Residue replacements in a minibinder against a Streptomyces histidine kinase

A histidine on a loop stands out in this site, because side chains from two helices of the starting binder converge on it. It belongs to the target, a Streptomyces histidine kinase, of which the sequence below may be a single domain. Nearby lie nonpolar residues, several arginines and a lysine. The binder is a helical protein of 90 residues.

Target sequence: MTHTPHPTTLSPQPDPATRLLPSRTDYDVIVLPSGVVRPGHDTVSGEQAHALAEQAQRIEMIHRLGIPTQPTRYFDHLATDMAHRTGFLYGMVNLFLEEQTFIGLHNPPADSGYLTVDRTMNRDHGWCPEVVNRKKALPLHNVHAYHRFSSNYVVDAVGIQSYFGAPLIHDDIAVGTVCVIDPDPRPLDDALRLRDIVLNIRDTAMQAITTRDTCQ

Starting binder sequence: MSEEEKRRLAEYMLLQAEEALELFEEYGGDEDFKDLAEDAAEYLAIRAYRFSKGDEELERAYREFVRVMRERGAVEALKEIIKILEEILA

Here is the predicted structure of the unmutated complex.
Amino acid sequence: MTHTPHPTTLSPQPDPATRLLPSRTDYDVIVLPSGVVRPGHDTVSGEQAHALAEQAQRIEMIHRLGIPTQPTRYFDHLATDMAHRTGFLYGMVNLFLEEQTFIGLHNPPADSGYLTVDRTMNRDHGWCPEVVNRKKALPLHNVHAYHRFSSNYVVDAVGIQSYFGAPLIHDDIAVGTVCVIDPDPRPLDDALRLRDIVLNIRDTAMQAITTRDTCQ
Amino acid sequence: MSEEEKRRLAEYMLLQAEEALELFEEYGGDEDFKDLAEDAAEYLAIRAYRFSKGDEELERAYREFVRVMRERGAVEALKEIIKILEEILA
């Protein structure tokens, strides 16, 4: 996807390729399933309204489930366990509040030469917005293998080349994610194993959340 | 577009098509990887449509790609566009 799309008038004859974009009127409008919004026409406005309604439901669900909205030892340990099991440098348990809020976070050691990630991130940065919006795991073994995901703030800012994330879902509301990121890509033949580890951590996190069994 | 630009676009598209096809073939029975592969195929069609304008050979390739995708699905379309791109780059 281009970094500066612009409006374009569609051909008068229906073109099958037009069905592959949700009403992209060329370079003026892009509304992606992930909720990433670019300047555009009225269709963009409708997608933004839907995204805001889902965010309100998400915040209500976080409150109803009693999910801690600040870092906890339990979730930090879970993030570390996930990073250790996958061999990734970073692991997160992430809630979508006003910002992405890492209630669990594993960073590489401060003296490792790798950057450390802060406890918050802009709601639109990274790949977790895609996971929350689509409510499906996203197994990016090599972000550069998939052009739509390769132009991402996290690639530029932290040097990340692989991402495996899974949604934290209750009653069809995705409140956040568990995920790992790494500066090295992974081979495709390892991707299923890595995704399964992240799913197992996701299940553990949701079980703890729904039984309110979080050790602070 | 220049011949150099055409070649770089075709090489990039070939790489993306091969990655998507590999996902389908190795992990197409898994819902998460199938979804990623379908997303990659749809995105490839979008880029090809936009950037093939002005080159008759690429435009024909993308009409064929989209036609096959509609009629026979993404896997067969990816195979077709890989074949066409390899011929263009030969």

Both the structures and the binding effects judged from them are computed, not measured.

At the start, binder helix 1 runs past target Ala145, Tyr146 and His147 toward target Leu188. Binder helix 2 lays Phe33 and Leu36 around target Pro139, while aspartates in and just before this helix pair with the target's basic residues.

Design 1. The Glu31→Ile variant probably binds the target worse than the starting design. Position 31, at the beginning of binder helix 2, has no lasting target contact with either side chain. The binder nevertheless shifts, separating its Leu36 from target Phe149 and its Arg47 from target His147. Local contacts do not explain the movement. Glu31 stays.

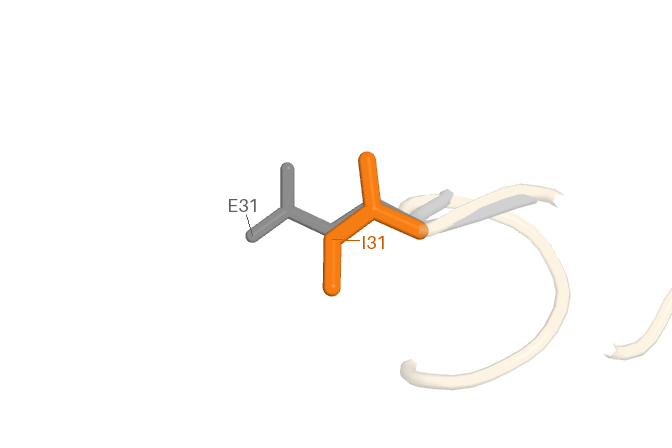
Glu31→Ile, with the old side chain gray and the new one orange; target residues, blue in close-ups, are too distant to appear here. Throughout, dashed lines are the polar contacts of just the one model drawn; only those that persist from model to model count as bonds in the text.

Design 2. Asp30→Trp seems to diminish predicted affinity sharply. Asp30, in the loop between binder helices 1 and 2, forms a salt bridge with target Arg195. With tryptophan there, the binder cannot be placed reliably. A bulky, neutral ring is presumably a poor substitute for a small carboxylate facing arginine. The replacement is dropped.

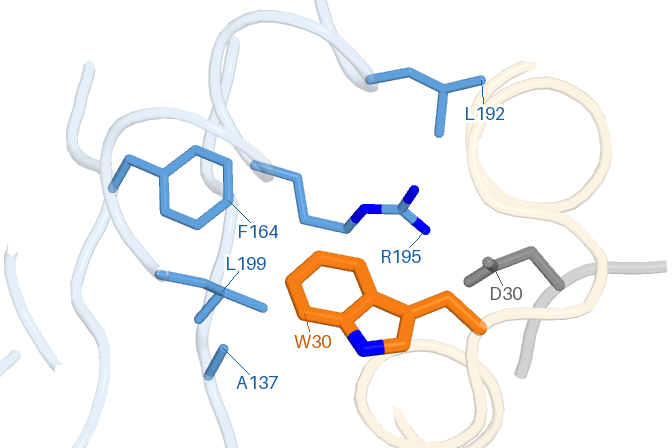
Asp30→Trp, with target Ala137, Phe164, Leu192, Arg195 and Leu199.

Design 3. Think of Arg50→Tyr as a neutral replacement for predicted binding. The arginine, on binder helix 2, only grazes target Leu21, and tyrosine finds no consistent partner. As the binder moves, its Gln16 settles against target His147 while its Glu22 leaves target Leu188, so gains and losses may cancel. The starting design remains the best so far.

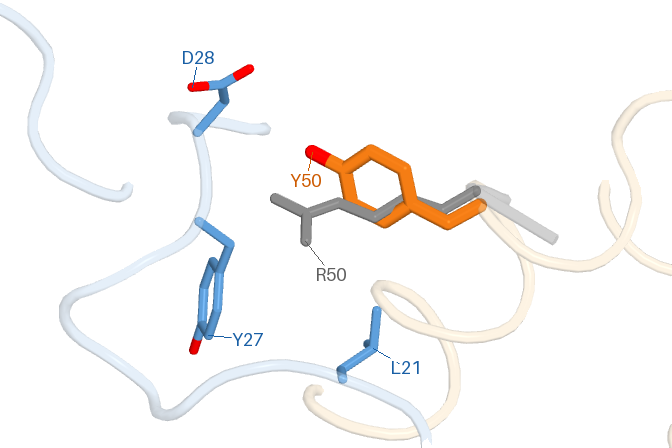
Arg50→Tyr, with target Leu21, Tyr27 and Asp28.

Design 4. For the Leu36→Phe variant, modelled binding deteriorates greatly. Leu36, on binder helix 2, nestles among target Pro139, Leu140, Tyr146 and Phe149, whereas the variant has no dependable bound arrangement. Phenylalanine is also hydrophobic, which suggests that its larger, rigid ring does not fit the space that leucine fills. Leu36 stays.

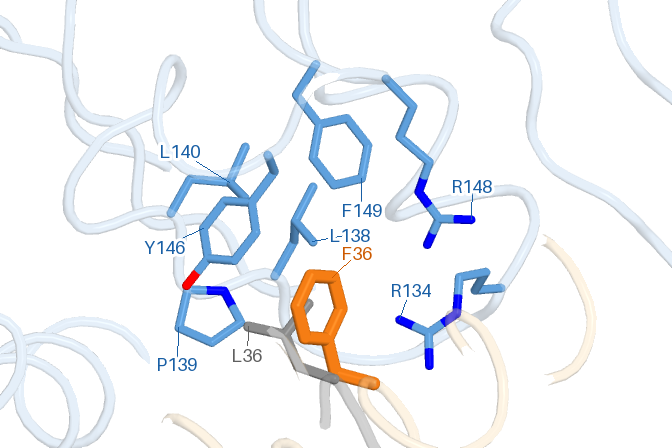
Leu36→Phe, with target residues including Pro139, Leu140, Tyr146 and Phe149.

Design 5. Applied to this binder, Tyr49→Trp is predicted to be detrimental to binding. Tyr49, late in binder helix 2, rests against target Asp15 and Ala17 and hydrogen-bonds to the aspartate. Tryptophan keeps none of these contacts, and the binder repositions. Its ring can donate a hydrogen bond, but probably not from where the tyrosine hydroxyl does. Tyr49 is retained.

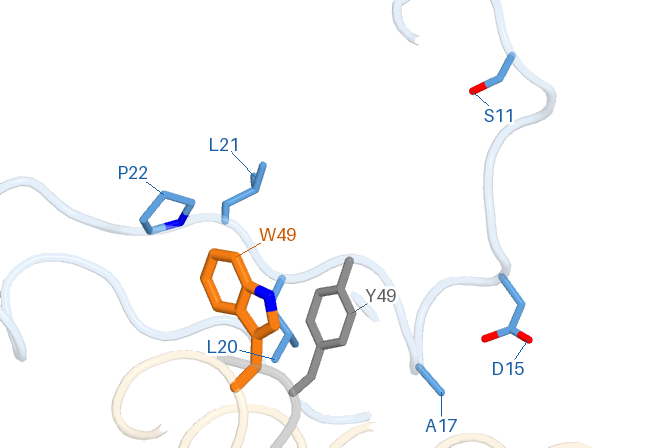
Tyr49→Trp, with target residues including Asp15, Ala17, Leu20 and Leu21.

Design 6. Carrying Asp35→Ala and Tyr43→Trp, the modelled complex appears about as stable as that of the best design so far. Both positions lie on binder helix 2. Alanine gives up salt bridges to target Arg134 and Lys136, while the ring at 43 keeps target Arg148 and trades target His147 for target Tyr27. In the shifted complex, binder Asp32 gains a hydrogen bond to the backbone of target Ala137, but binder Asp39 approaches the like-charged target Glu130. The replacements' separate effects are unknown, and neither is kept.

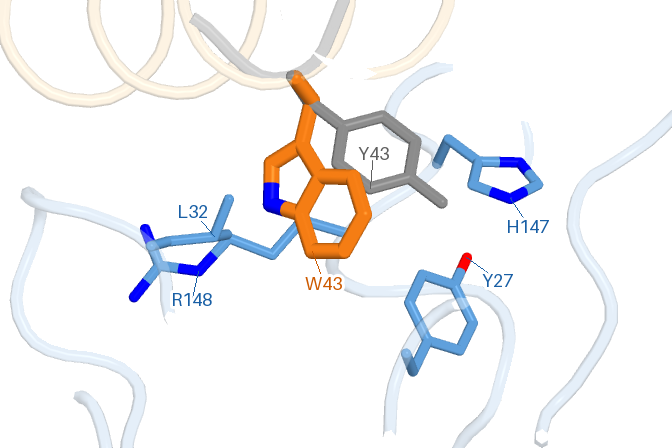
Tyr43→Trp, with target Tyr27, Leu32, His147 and Arg148.

Design 7. The Glu19→Asn variant is predicted to bind the target better. Glu19, on binder helix 1, leans on target Ala145, and asparagine touches target Tyr146 as well. The binder resettles, so that its Gln16 gains a hydrogen bond to the backbone of target His144 and lies against target His147. The shorter, uncharged amide may let the helix fit this loop more closely. This becomes the best design so far.

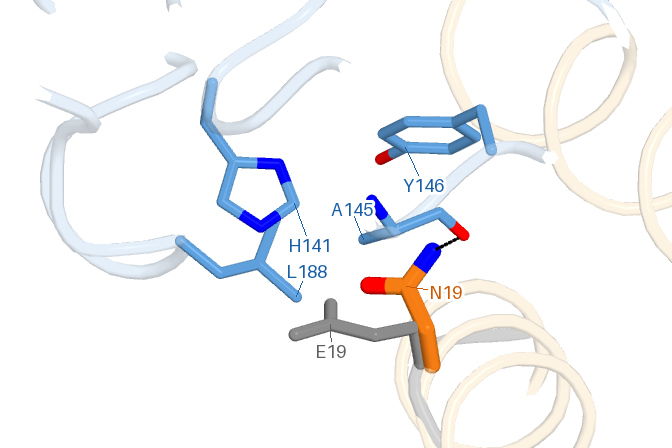
Glu19→Asn, with target His141, Ala145, Tyr146 and Leu188.

Design 8. Phe33→Ile seems to cut computed affinity severely. Phe33, on binder helix 2, spans target Pro139, Ala191, Leu192 and Arg195, of which isoleucine reaches only Leu192. The binder moves, and its Gln16 loses hydrogen bonds to the backbone of target His144 and His147. The smaller, branched side chain apparently underfills this patch, with consequences as far away as helix 1. Phe33 stays.

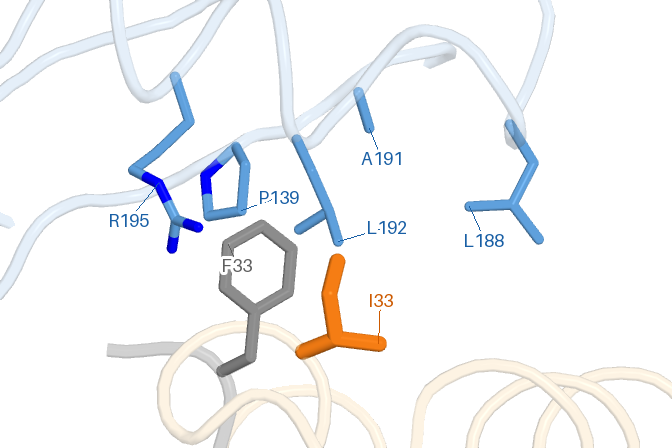
Phe33→Ile, with target Pro139, Leu188, Ala191, Leu192 and Arg195.

Design 9. Think of Arg47→Leu as an upgrade to predicted binding. Arg47, on binder helix 2, both touches and hydrogen-bonds to target His147. Leucine keeps only the packing, so that bond looks dispensable. The contacts show no obvious gain, although removing a long, positive side chain near an arginine-rich surface may help. Leu47 is carried forward with Asn19.

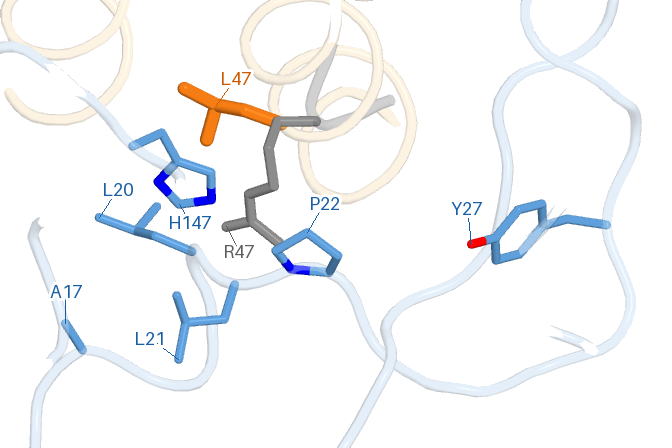
Arg47→Leu, with target residues including Leu20, Leu21, Pro22 and His147.

Design 10. For the Leu36→Glu variant, binding is expected to deteriorate drastically. In the best design so far, binder Leu36 sits against target Pro139, Leu140 and Tyr146. With glutamate, no trustworthy placement emerges. Burying a carboxylate there would probably strip away its water without supplying a partner. Together with the phenylalanine result, this points to a need for both nonpolar character and the proper size. Leu36 is retained.

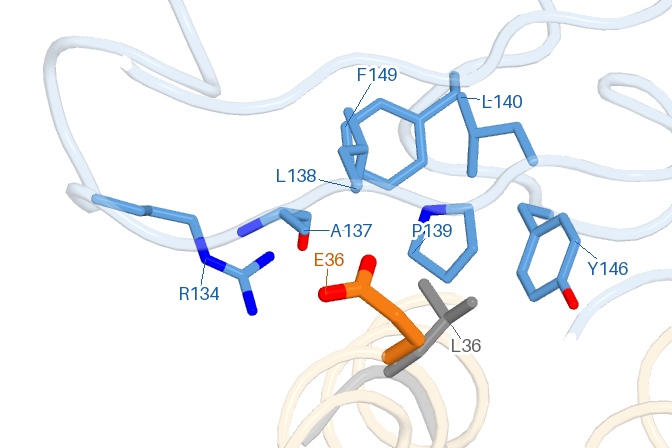
Leu36→Glu laid onto the earlier design's pose, with target residues including Arg134, Pro139, Leu140 and Tyr146.

Design 11. Applied to this binder, Phe33→Tyr is predicted to be highly detrimental to binding. The ring still meets target Pro139, Ala191 and Leu192, and even adds a hydrogen bond to the Pro139 backbone. However, the binder shifts, and its Gln16, Glu42 and Ile46 lose contacts with target His144, Leu32 and Ile30, respectively. Making room for the hydroxyl seems to cost more across the interface than the new bond returns. The replacement is dropped.

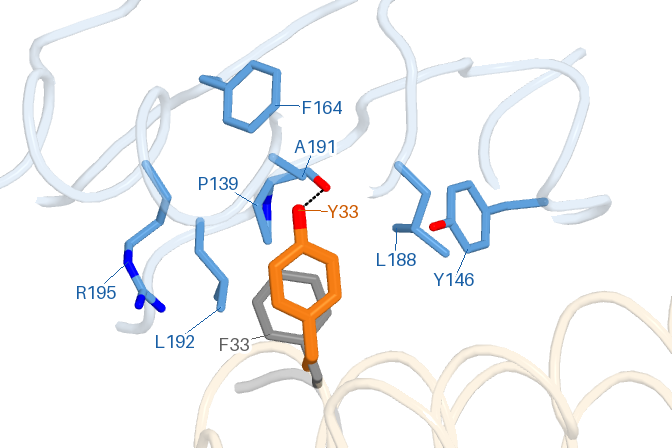
Phe33→Tyr, with target residues including Pro139, Phe164, Ala191 and Leu192.

Design 12. Carrying Asp30→Pro, the modelled complex appears far less stable than that of the best design so far. Proline touches target Arg195 but cannot form aspartate's salt bridge, and it may also constrain the binder loop. The altered placement pairs binder Glu31 with target Lys136 and binder Asp39 with target Arg134, without making up the loss. As with tryptophan, losing the carboxylate is a likely cause. Asp30 stays.

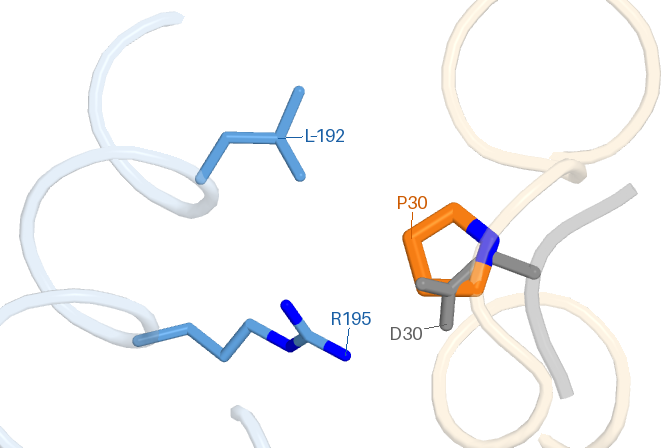
Asp30→Pro, with target Leu192 and Arg195.

Design 13. The Leu47→Ser variant is predicted to bind the target about equally well. Although the binder moves, serine contacts target His147 as leucine does. Since a small polar residue serves here too, the earlier gain at binder position 47 more likely comes from removing arginine than from adding hydrophobic surface. Leu47 remains in place.

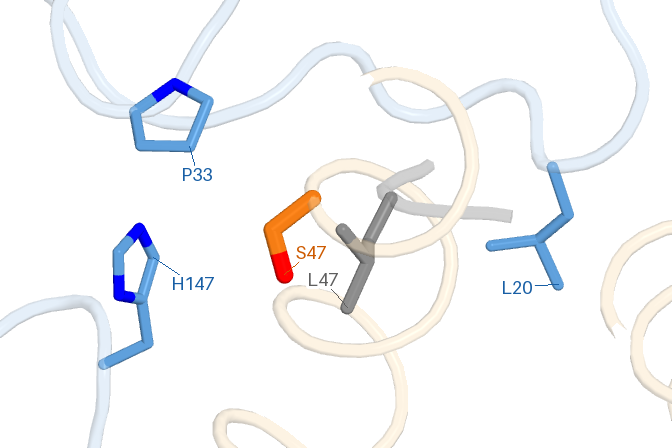
Leu47→Ser, with target Leu20, Pro33 and His147.

Design 14. Ala45→Val and Arg50→Glu together seem to enhance predicted affinity. On binder helix 2, position 45 has no regular target partner before or after, while position 50 keeps target Pro22 and adds target Leu21. Binder Glu42 gains a salt bridge to target Arg24, binder Tyr43 meets the same arginine, and binder Tyr12 reaches target Thr18, though binder Phe51 leaves target Leu20. A more negative helix may suit target Arg24, but neither replacement is tested alone, so the credit belongs to the pair. Both are carried forward.

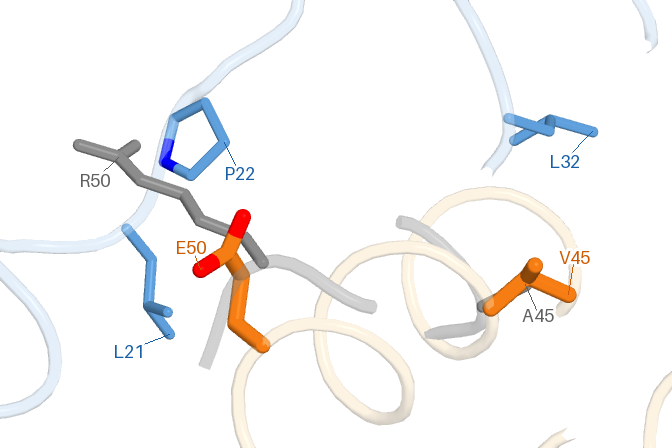
Arg50→Glu and Ala45→Val, with target Leu21, Pro22 and Leu32.

Design 15. Think of Met69→Phe as neutral for computed binding. Met69, on binder helix 3, makes no sustained contact with the target. Phenylalanine reaches target Pro33, as binder Val45 now does, but binder Glu42 and Tyr43 let go of target Arg24. New packing at the edge may simply offset those losses. Met69 stays.

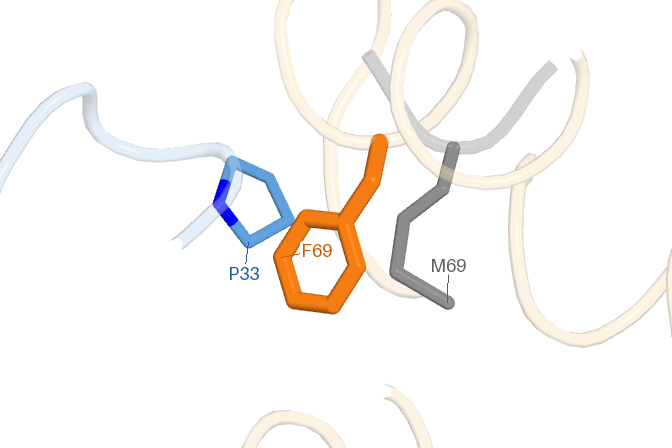
Met69→Phe, with target Pro33.

Design 16. For the Tyr43→His variant, predicted binding persists essentially unchanged. The smaller ring on binder helix 2 still lies against target His147 and Arg148 but no longer reaches target Arg24. The binder also shifts, losing contacts that include the salt bridge from its Glu42 to that arginine. The contacts do not fully explain this tolerance, though they suggest that target Arg24 is not essential. Tyr43 is retained.

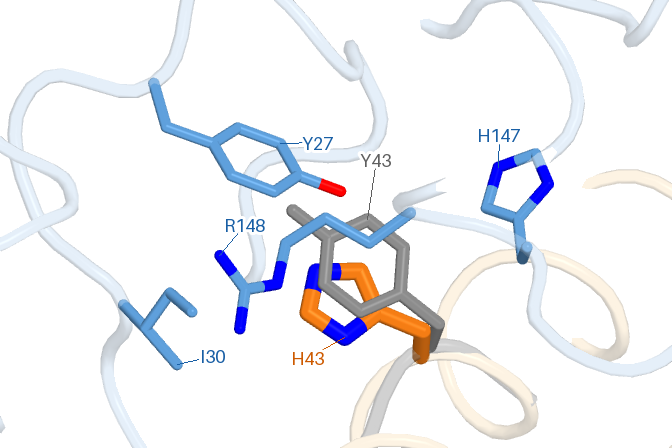
Tyr43→His, with target Tyr27, Ile30, His147 and Arg148.

The best design overall is design 14, which carries Glu19→Asn, Ala45→Val, Arg47→Leu and Arg50→Glu. It is predicted to bind far better than the starting design, and its interface is modelled with confidence.

Final binder sequence: MSEEEKRRLAEYMLLQAENALELFEEYGGDEDFKDLAEDAAEYLVILAYEFSKGDEELERAYREFVRVMRERGAVEALKEIIKILEEILA

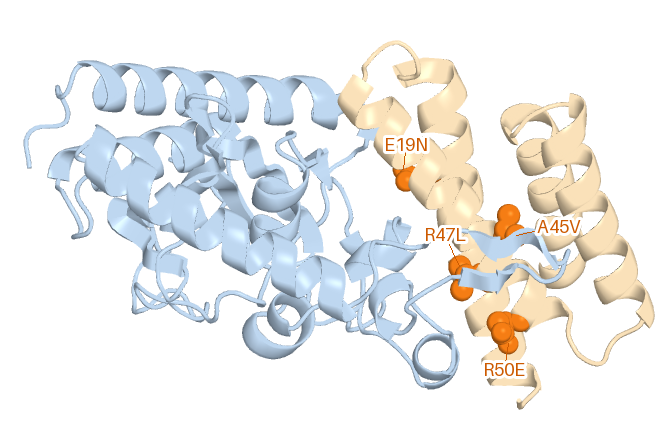
The whole final complex, with the target pale blue, the binder pale orange and side chains that differ from the start as orange spheres.

Against this target, the predictions favor a closely fitted nonpolar center bordered by acidic residues. Binder Phe33 covers target Pro139, Ala191 and Leu192, and binder Leu36 fits against target Pro139, Leu140 and Tyr146. Beside them, binder Asp30 pairs with target Arg195. Further salt bridges join binder Asp32 to the same arginine, binder Glu31 and Asp35 to target Lys136, and binder Asp39 to target Arg148, though their individual worth is less clear.

Along the target loop bearing His147, the predictions favor uncharged hydrogen-bonding groups. Binder Asn19 bonds to target His141 and Tyr146 in the final model, supported by binder Tyr12 and Gln16, which are never varied. The later part of binder helix 2 is more permissive: position 43 accepts tyrosine or histidine, position 47 does better with leucine or serine than with arginine, and Val45 with Glu50 helps as a pair.

The predictions argue against an aromatic ring or a negative charge at binder position 36, a smaller side chain or an added hydroxyl at 33, and loss of the aspartate at 30. Isoleucine at 31 and tryptophan at 49 are also unfavorable, though less severely. A new local contact is not expected to help when it displaces the rest of the interface.